Researcher: This site on a predicted DNA-binding protein of the MmcQ/YjbR family, from Flavobacterium, mixes greasy side chains with charges of both signs. How does an antibody Fv cover the one while accommodating the other?

The target: MDIEKIDKICKDLPHVEVEIKWKSDLVYMVARKMFCVIDLEAIPTSVAFKVSNEDFDEISTQINFKPAPYFAQHKWVTVINISEISTIELKKHIVKSYELVKAKLSKKVLRDFDQ

The starting Fv: VH: QVQLQQSGAELVKPGASVKLSCKASGYDFTDYDMYWVKQRPGQGLEWIGEIDPESGITNFNEKFKSKATLTVDKSSSTAYMQLSSLTSEDSAVYYCTRSWGKGYWGQGTLVTVSA VL: DIQMTQSPASLSVSVGETVTITCRASENVVVVLAWYQQKQGKSPQLLVYATDSLGDGVPSRFSGSGSGTQYSLKINSLQSEDFGSYYCQHLRKIPHTFGGGTKLEIK

This is the structural model for those sequences.
């Protein structure tokens, strides 16, 4: 798995914006709410995303995963080395993160997306 | 509509300081980093540095670290750049620009350093 | 610092032609590249960010592509309003350096 594949996964989702924040983080958002963050300075390269409350304890303790720094209380996890995770597995996590974030948006915001 | 309104042209003597302003409107000022860019007459663009309006944290191109000081006033949605110890090399148009992604630019402020 | 080498430095072309401008980075900039247009006497304007994402209001005749160290801006069917200077910029790491620019002139 590499950054270019993650970028394609994120950009294939509807209404995604991308930004550089915090000096060197590539941040993917829907309605200004983050769902996927790539730490461009991490060695090895890492990626963080939101998981459900139900899945957090299981996912955050798997090999190559940890609770995301600063965001663990919001149920974010980090894949420590993106070269050690398959495209299929990471895509599932990213799409789920996007859906979790989108589900908390107001009805007005969601209606504007349909226009 | 997003607008970045910069302060008017400055004519200053060598050794002086100048403080340039960039007033933002049409968006949440703290949602995006503010970048500053230099363009000398007939020349390309140089990135000076950035400021996070929420935290006040700055990052600089090393070339400009001792030359420029970046600040914000959140209550007026205004970013500032102070240039110190001016020389003829500092004569340029200076732009503020909202961070990458939605890429809005101010109109520029011409600074002329004249002996 | 990552150096951005932009080519060509200038181009003389006619309305209706298709143009490609290239930008080569001294290091992998991993998608984190933008393109700007600057018309004479005006501030720069965002055209493309994150390699291939169009800025707001940018006509679809503009497109970006590339990966790694090699990136391109393509302008299909040039219009009279497209003449001016074009710059690439990476944001991979500090400083966020620009390319040297490409001046696009009427033939």
């Amino acid at each position: 798995m590499d950054i270019e594949k993650i970028d394609k996964i994120c950009k294939d989702l509807p209404h995604v914006e991308v930004e550089i924040k915090w000096k060197s983080d590539l941040v993917y958002m829907v309605a200004r709410k983050m769902f996927c963050v790539i730490d461009l300075e991490a060695i090895p390269t890492s990626v963080a995303f939101k998981v459900s409350n139900e899945d957090f304890d299981e996912i955050s303790t798997q090999i190559n995963f940890k609770p995301a720094p600063y965001f663990a209380q919001h149920k974010w996890v980090t894949v420590i080395n993106i070269s050690e995770i398959s495209t299929i597995e990471l895509k599932k996590h990213i799409v789920k993160s996007y859906e979790l974030v989108k589900a908390k948006l107001s009805k007005k915001v969601l209606r504007d997306f349909d226009q | 509509q997003v607008q970045l309104q910069q302060s008017g042209a400055e004519l200053v003597k060598p050794g002086a300081s100048v403080k340039l302003s960039c007033k933002a409107s049409g968006y949440d000022f703290t949602d995006y980093d503010m970048y500053w860019v230099k363009q000398r007459p007939g020349q390309g663009l140089e990135w000076i540095g950035e400021i996070d309006p929420e935290s006040g944290i700055t990052n600089f191109n090393e070339k400009f670290k001792s030359k420029a000081t970046l600040t914000v006033d959140k209550s007026s949605s205004t970013a500032y750049m102070q240039l110190s110890s001016l020389t003829s090399e500092d004569s340029a148009v200076y732009y503020c620009t909202r961070s990458w992604g939605k890429g809005y630019w101010g109109q520029g402020t011409l600074v002329t350093v004249s002996a | 610092d990552i150096q951005m080498t932009q080519s060509p430095a200038s181009l003389s072309v006619s309305v209706g032609e298709t143009v490609t401008i290239t930008c080569r980075a001294s290091e992998n900039v991993v998608v984190v590249l933008a393109w700007y247009q600057q018309k004479q006497g005006k501030s720069p304007q965002l055209l493309v960010y994150a390699t291939d994402s169009l800025g707001d209001g940018v006509p679809s005749r503009f497109s970006g592509s590339g990966s790694g160290t090699q990136y391109s801006l393509k302008i299909n069917s040039l219009q009279s309003e497209d003449f001016g200077s074009y710059y690439c910029q990476h944001l991979r790491k500090i400083p966020h350096t620009f390319g040297g620019g490409t001046k696009l002139e009427i033939k």

Modeller: Every structure and change in binding here is computed, not measured. H: and L: mark the binder's heavy and light chains, each numbered sequentially; unprefixed residues are the target's.

Researcher: H:G101 in CDR-H3 grazes V18. How is binding affected by H:G101Y?

Modeller: Negatively, in the prediction. Tyrosine lies against E17 and E19, and its backbone hydrogen-bonds to E19. Those gains don't explain the decline; perhaps the loop needs glycine's flexibility.

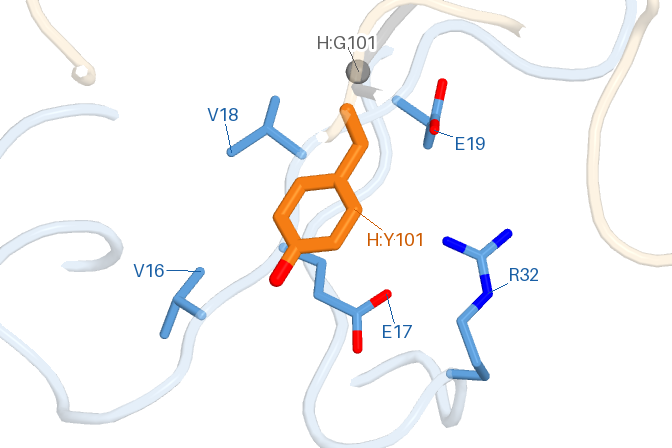
H:G101Y near E17, V18 and E19, with the old side chain gray, the new orange and target residues blue. In every panel, a dashed line is a polar contact in that particular model; the discussion ignores those that don't recur across predictions.

Researcher: L:L91 in CDR-L3 rests on I20. After L:L91D, is binding more or less avid?

Modeller: Far less, the model suggests, and no reliable complex emerges. Burying a carboxylate against isoleucine probably costs too much lost hydration.

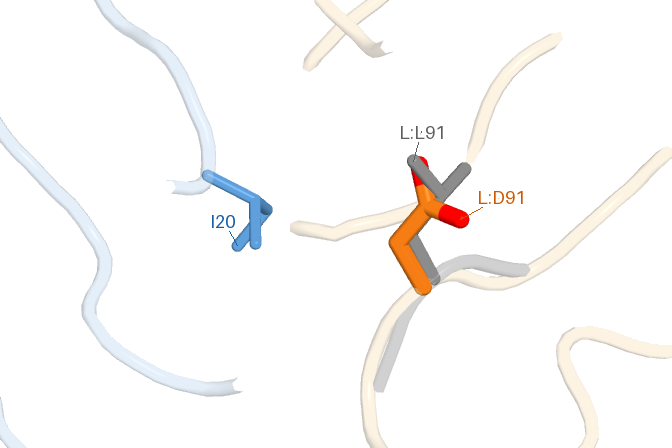
L:L91D beside I20.

Researcher: The backbone of H:D31 in CDR-H1 hydrogen-bonds to K21 and R32, while H:N59 in CDR-H2 leans on K23. Does H:D31Y+H:N59Q make a better binder?

Modeller: No, a much worse one is predicted, with its placement uncertain. Losing an acid near basic residues could hurt, but either mutation may be responsible.

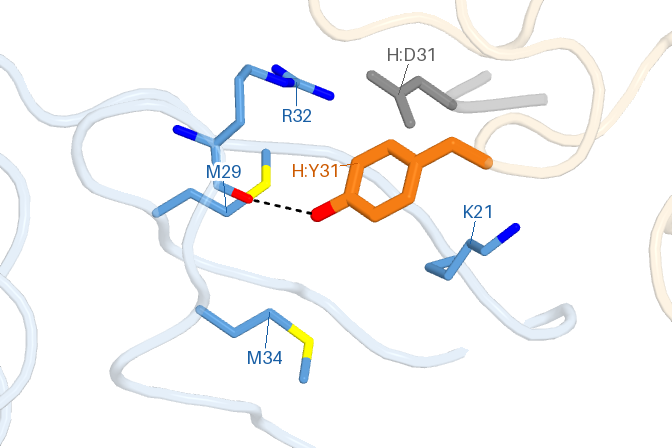
H:D31Y near K21 and R32.

Researcher: H:D33 in CDR-H1 only brushes I20 and W22. Does H:D33S improve on the working design?

Modeller: No, predicted binding declines sharply, without a dependable pose. Such light contact doesn't explain it, though the acid might complement the nearby lysines.

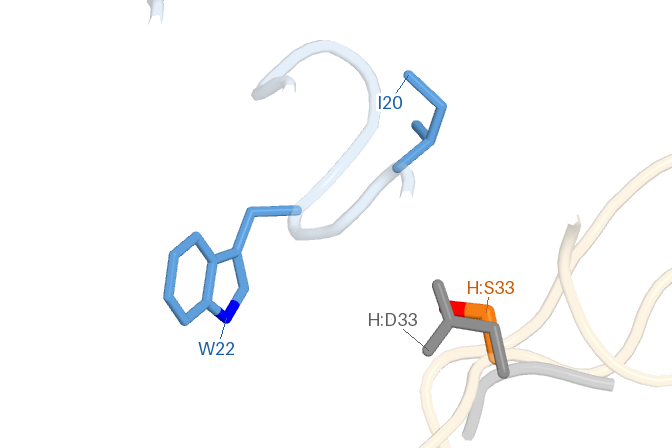
H:D33S near I20 and W22.

Researcher: H:E50 in CDR-H2 skims K23, and framework residue L:Y49 covers V18. What does H:E50N+L:Y49M do to binding?

Modeller: It weakens it, by prediction. Methionine still covers V18, but asparagine finds no stable partner. H:D31 loses its bond to K21, and H:Y32 loses its E19 contact and R32 hydrogen bond. The heavy chain's grip seems to loosen, through either mutation or both.

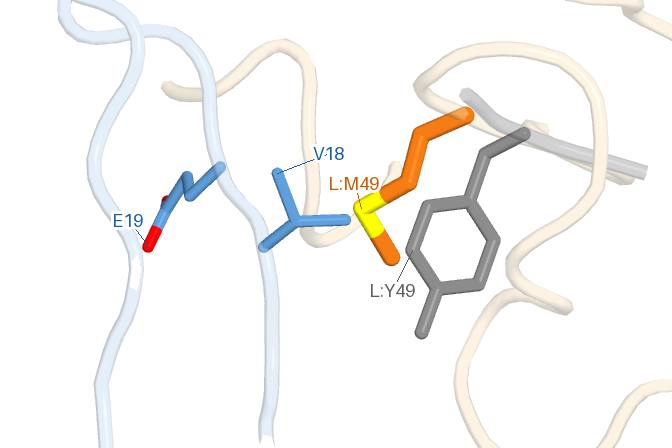
L:Y49M near V18 and E19.

Researcher: With L:Y49Q alone replacing that ring on V18, is binding tighter or looser?

Modeller: Much looser, as modelled, with no convincing docked arrangement. A flexible polar amide is presumably a poor cover for valine.

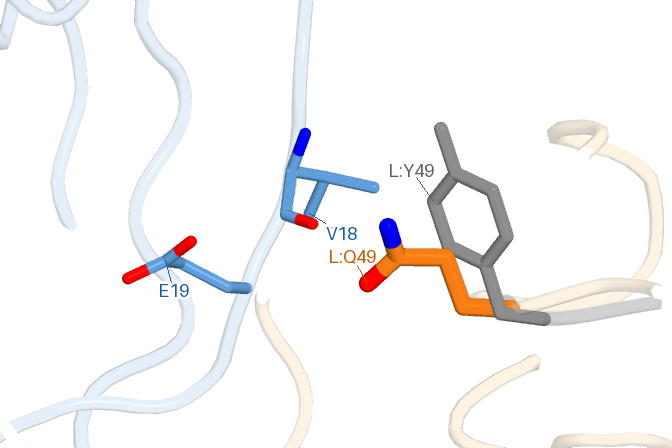
L:Y49Q near V18 and E19.

Researcher: L:V30 in CDR-L1 sits against I3 on the helix. Is L:V30P a better binder?

Modeller: Yes, it is predicted to be, and it becomes the working design. Proline meets both I3 and E4, L:V31 gains I3 and L26, and L:V32 gains L26, although H:D31 loses its backbone bond to R32. Proline restricts the backbone, which may settle the loop onto this hydrophobic patch.

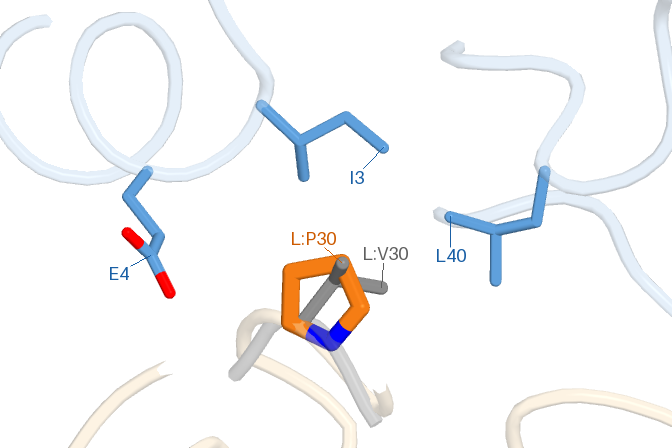
L:V30P near I3, E4 and L40.

Researcher: Given H:E50's light touch on K23 and L:P30's seat on I3 and E4, does H:E50D+L:P30E improve binding?

Modeller: No, computed binding falls steeply and the pose is unresolved. Glutamate near E4 could be repelled, and the shorter aspartate might fall short of K23; their effects can't be separated.

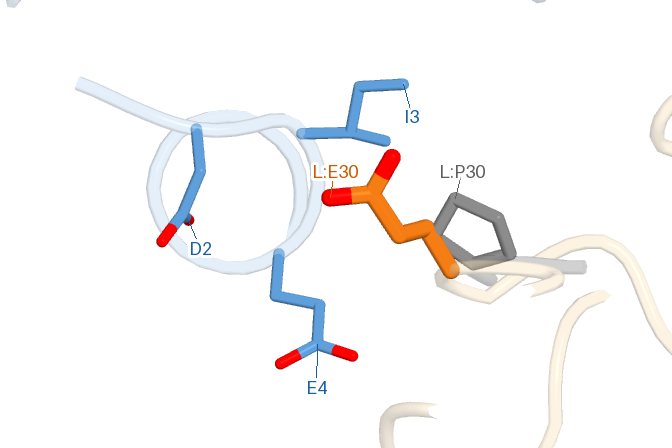
L:P30E near D2, I3 and E4.

Researcher: Back at the leucine on I20, how does L:L91V affect binding?

Modeller: It doesn't really, in the prediction. Valine still reaches I20, so nonpolar character seems to matter more than exact length. The working design keeps leucine.

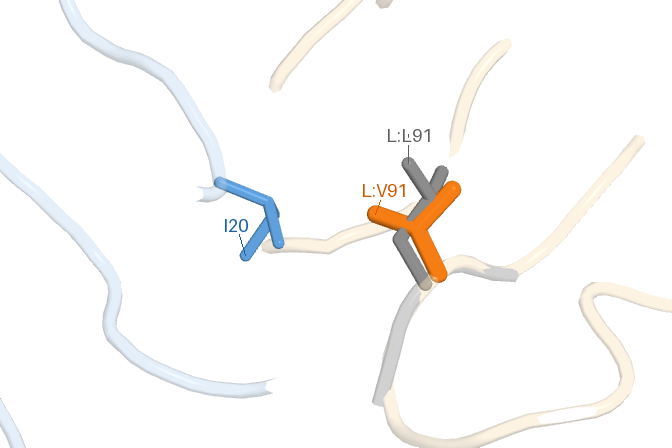
L:L91V beside I20.

Researcher: L:V31 in CDR-L1 now touches I3, E4, D7 and L26. Does L:V31G bind more or less avidly?

Modeller: Far less avidly, it is predicted, and no trustworthy pose remains. Glycine likely leaves a gap between helix and strand while making the loop floppier.

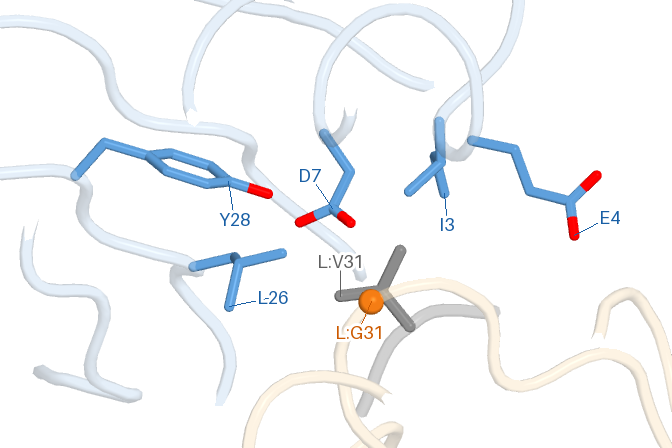
L:V31G near I3, E4, D7 and L26.

Researcher: Does L:Y49N, at the tyrosine covering V18, make a better binder?

Modeller: No, a worse one in the model. Asparagine hardly reaches V18. A new salt bridge from H:K102 to E17 apparently can't make up for the missing ring.

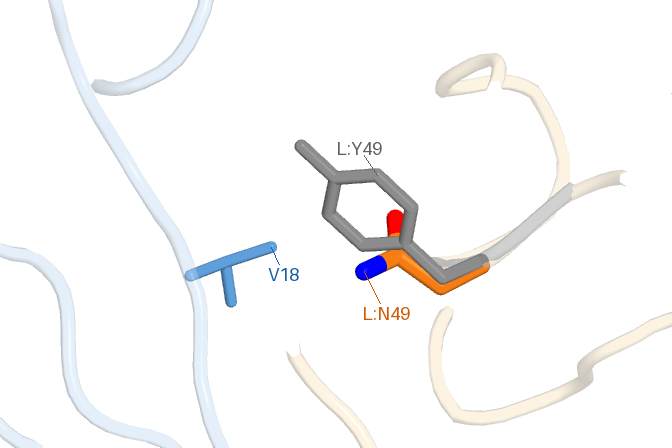
L:Y49N beside V18.

Researcher: L:V32 in CDR-L1 nestles among I20, L26 and L40. Compared with the working design, does L:V32E bind better?

Modeller: No, expected binding is far poorer, and the Fv can't be placed reliably. Those hydrocarbon side chains offer a charge no partner, probably the same problem as with L:L91D.

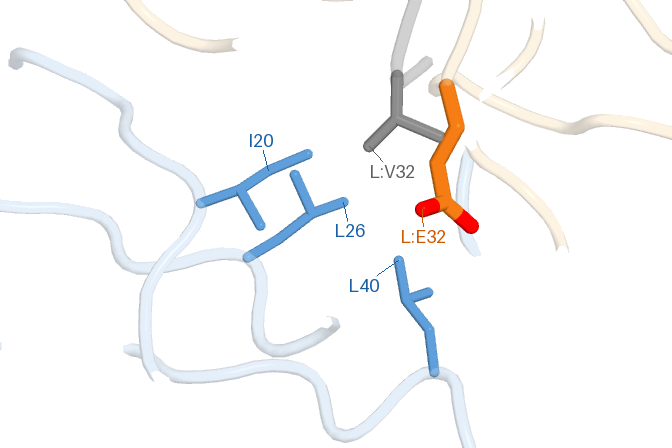
L:V32E among I20, L26 and L40.

Researcher: L:R92 in CDR-L3 lies along L40 and hydrogen-bonds to its backbone. What is the effect of L:R92L?

Modeller: Negative, by prediction. Leucine keeps the L40 contact, but its side chain cannot donate a hydrogen bond. Arginine seems useful for having both a greasy stem and a polar tip.

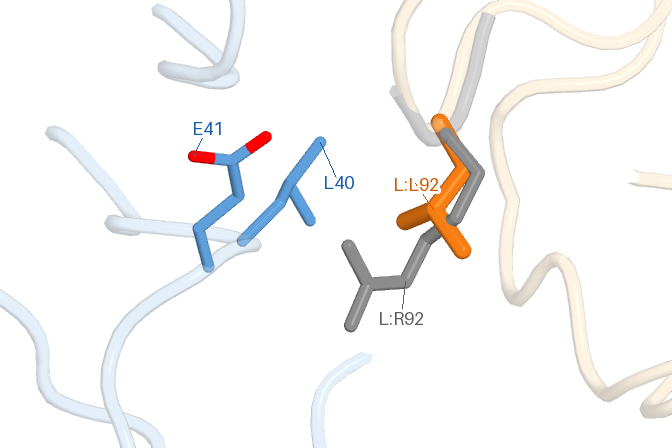
L:R92L near L40 and E41.

Researcher: Does L:P30Y, replacing the proline against I3 and E4, strengthen or weaken binding?

Modeller: It greatly weakens predicted binding, leaving no credible pose. Valine and proline are both compact, so tyrosine may simply crowd the helix.

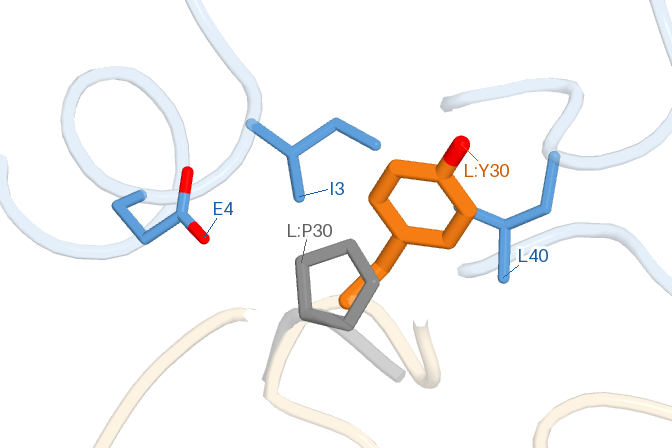
L:P30Y near I3, E4 and L40.

Researcher: And is L:Y49E, putting an acid where the ring meets V18, a better binder?

Modeller: No, it is modelled as worse. Glutamate makes no lasting target contact. Like the amides, it probably covers V18 poorly, though the contacts don't explain why glutamine fares worst.

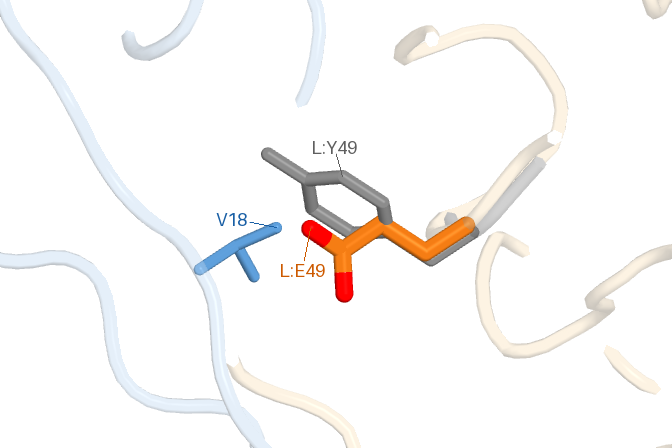
L:Y49E beside V18.

Researcher: H:D31 retains its backbone bond to K21. L:D52 in CDR-L2 forms a salt bridge with K11 but sits near the like-charged D7. Does H:D31E+L:D52Q improve binding?

Modeller: Yes, predicted binding improves, and both mutations enter the working design. The longer glutamate forms a salt bridge with R32, while glutamine only lightly touches D7 and K11. L:L91 and L:K93 gain backbone bonds to S24, and H:W100 loses contact with E19. Better reach to R32 or relief of repulsion from D7 could each help; neither is isolated.

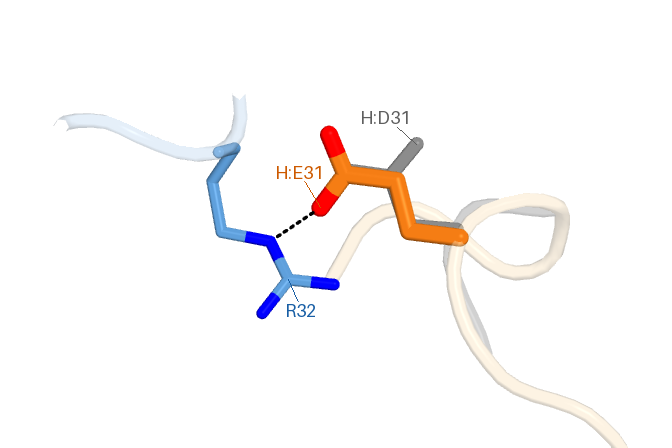
H:D31E beside R32.

Researcher: L:H96 in CDR-L3 hydrogen-bonds to the backbone of K23. How does L:H96R affect binding?

Modeller: Positively, the prediction says, so it is carried forward. Arginine keeps that bond, yet H:D33 and H:E50 lose theirs to the backbones of W22 and K23, and L:V32 loses L40. The contacts don't account for the gain; arginine might be a better-placed donor.

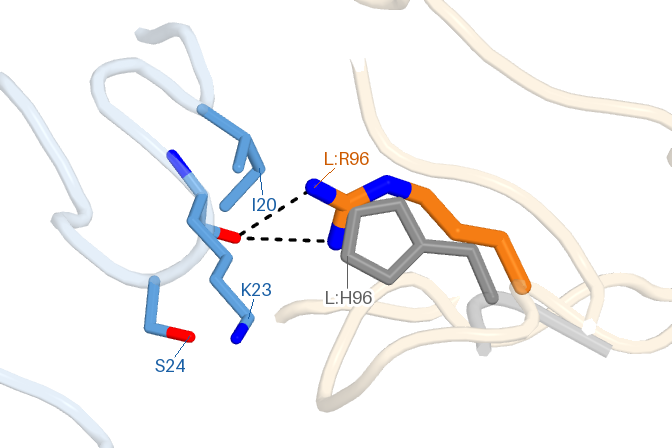
L:H96R near I20, K23 and S24.

Researcher: L:V32 now rests on I20 and L26. After L:V32Y, is binding more or less avid?

Modeller: Less avid, as computed. Tyrosine adds contact with L40 and S24 and bonds to the S24 backbone, while H:W100 bonds to the V18 backbone and L:S53 to K11. But H:N59 leaves K23, and the bonds from L:G68 to E4 and L:R92 to L40 disappear. The large ring may shift the whole Fv, trading established contacts for new ones.

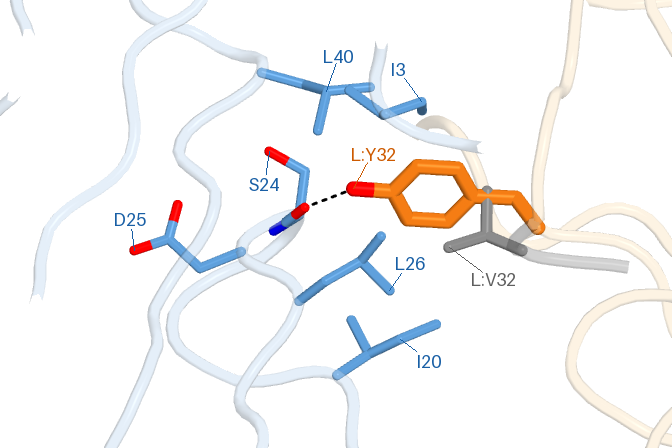
L:V32Y near I20, S24, L26 and L40.

Researcher: Which design is best overall?

Modeller: The one carrying H:D31E+L:V30P+L:D52Q+L:H96R. It is predicted to bind far better than the start, with a confidently modelled interface.

Its sequence: VH: QVQLQQSGAELVKPGASVKLSCKASGYDFTEYDMYWVKQRPGQGLEWIGEIDPESGITNFNEKFKSKATLTVDKSSSTAYMQLSSLTSEDSAVYYCTRSWGKGYWGQGTLVTVSA VL: DIQMTQSPASLSVSVGETVTITCRASENVPVVLAWYQQKQGKSPQLLVYATQSLGDGVPSRFSGSGSGTQYSLKINSLQSEDFGSYYCQHLRKIPRTFGGGTKLEIK

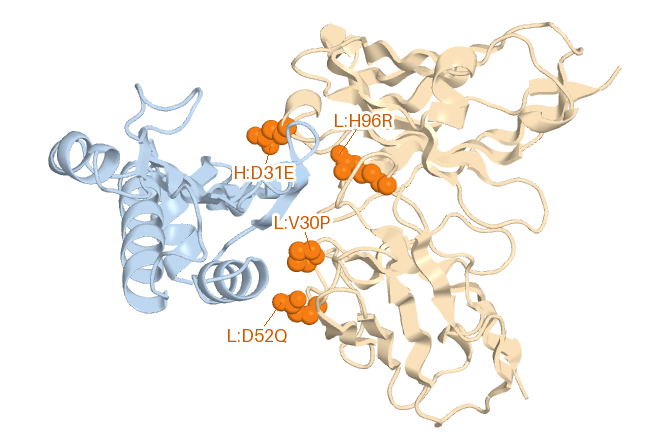
The final complex, with the target pale blue, the binder pale orange and side chains that differ from the start as orange spheres.

Researcher: So what does this target want from a binder?

Modeller: The predictions favor compact nonpolar side chains over I3, I20 and L26: proline at L:30, valines at L:31 and L:32, and leucine or valine at L:91. H:W100, never varied, shares that patch, and L:Y49 is the preferred cover for V18.

Around the rim, they favor arginines at L:92 and L:96 bonding to the backbones of L40 and K23. H:E31 pairing with R32 and neutral L:Q52, which hydrogen-bonds to K11 in the final model, are supported as a pair. H:Y32 and H:S99 supply hydrogen bonds to R32 and E19, and H:D33 is worth keeping despite its modest contact.

They disfavor acids against the hydrophobic patch, tyrosine at L:30, L:32 or H:101, glycine at L:31, and amides or glutamate at L:49. On this surface, a close fit appears to count for more than extra contacts.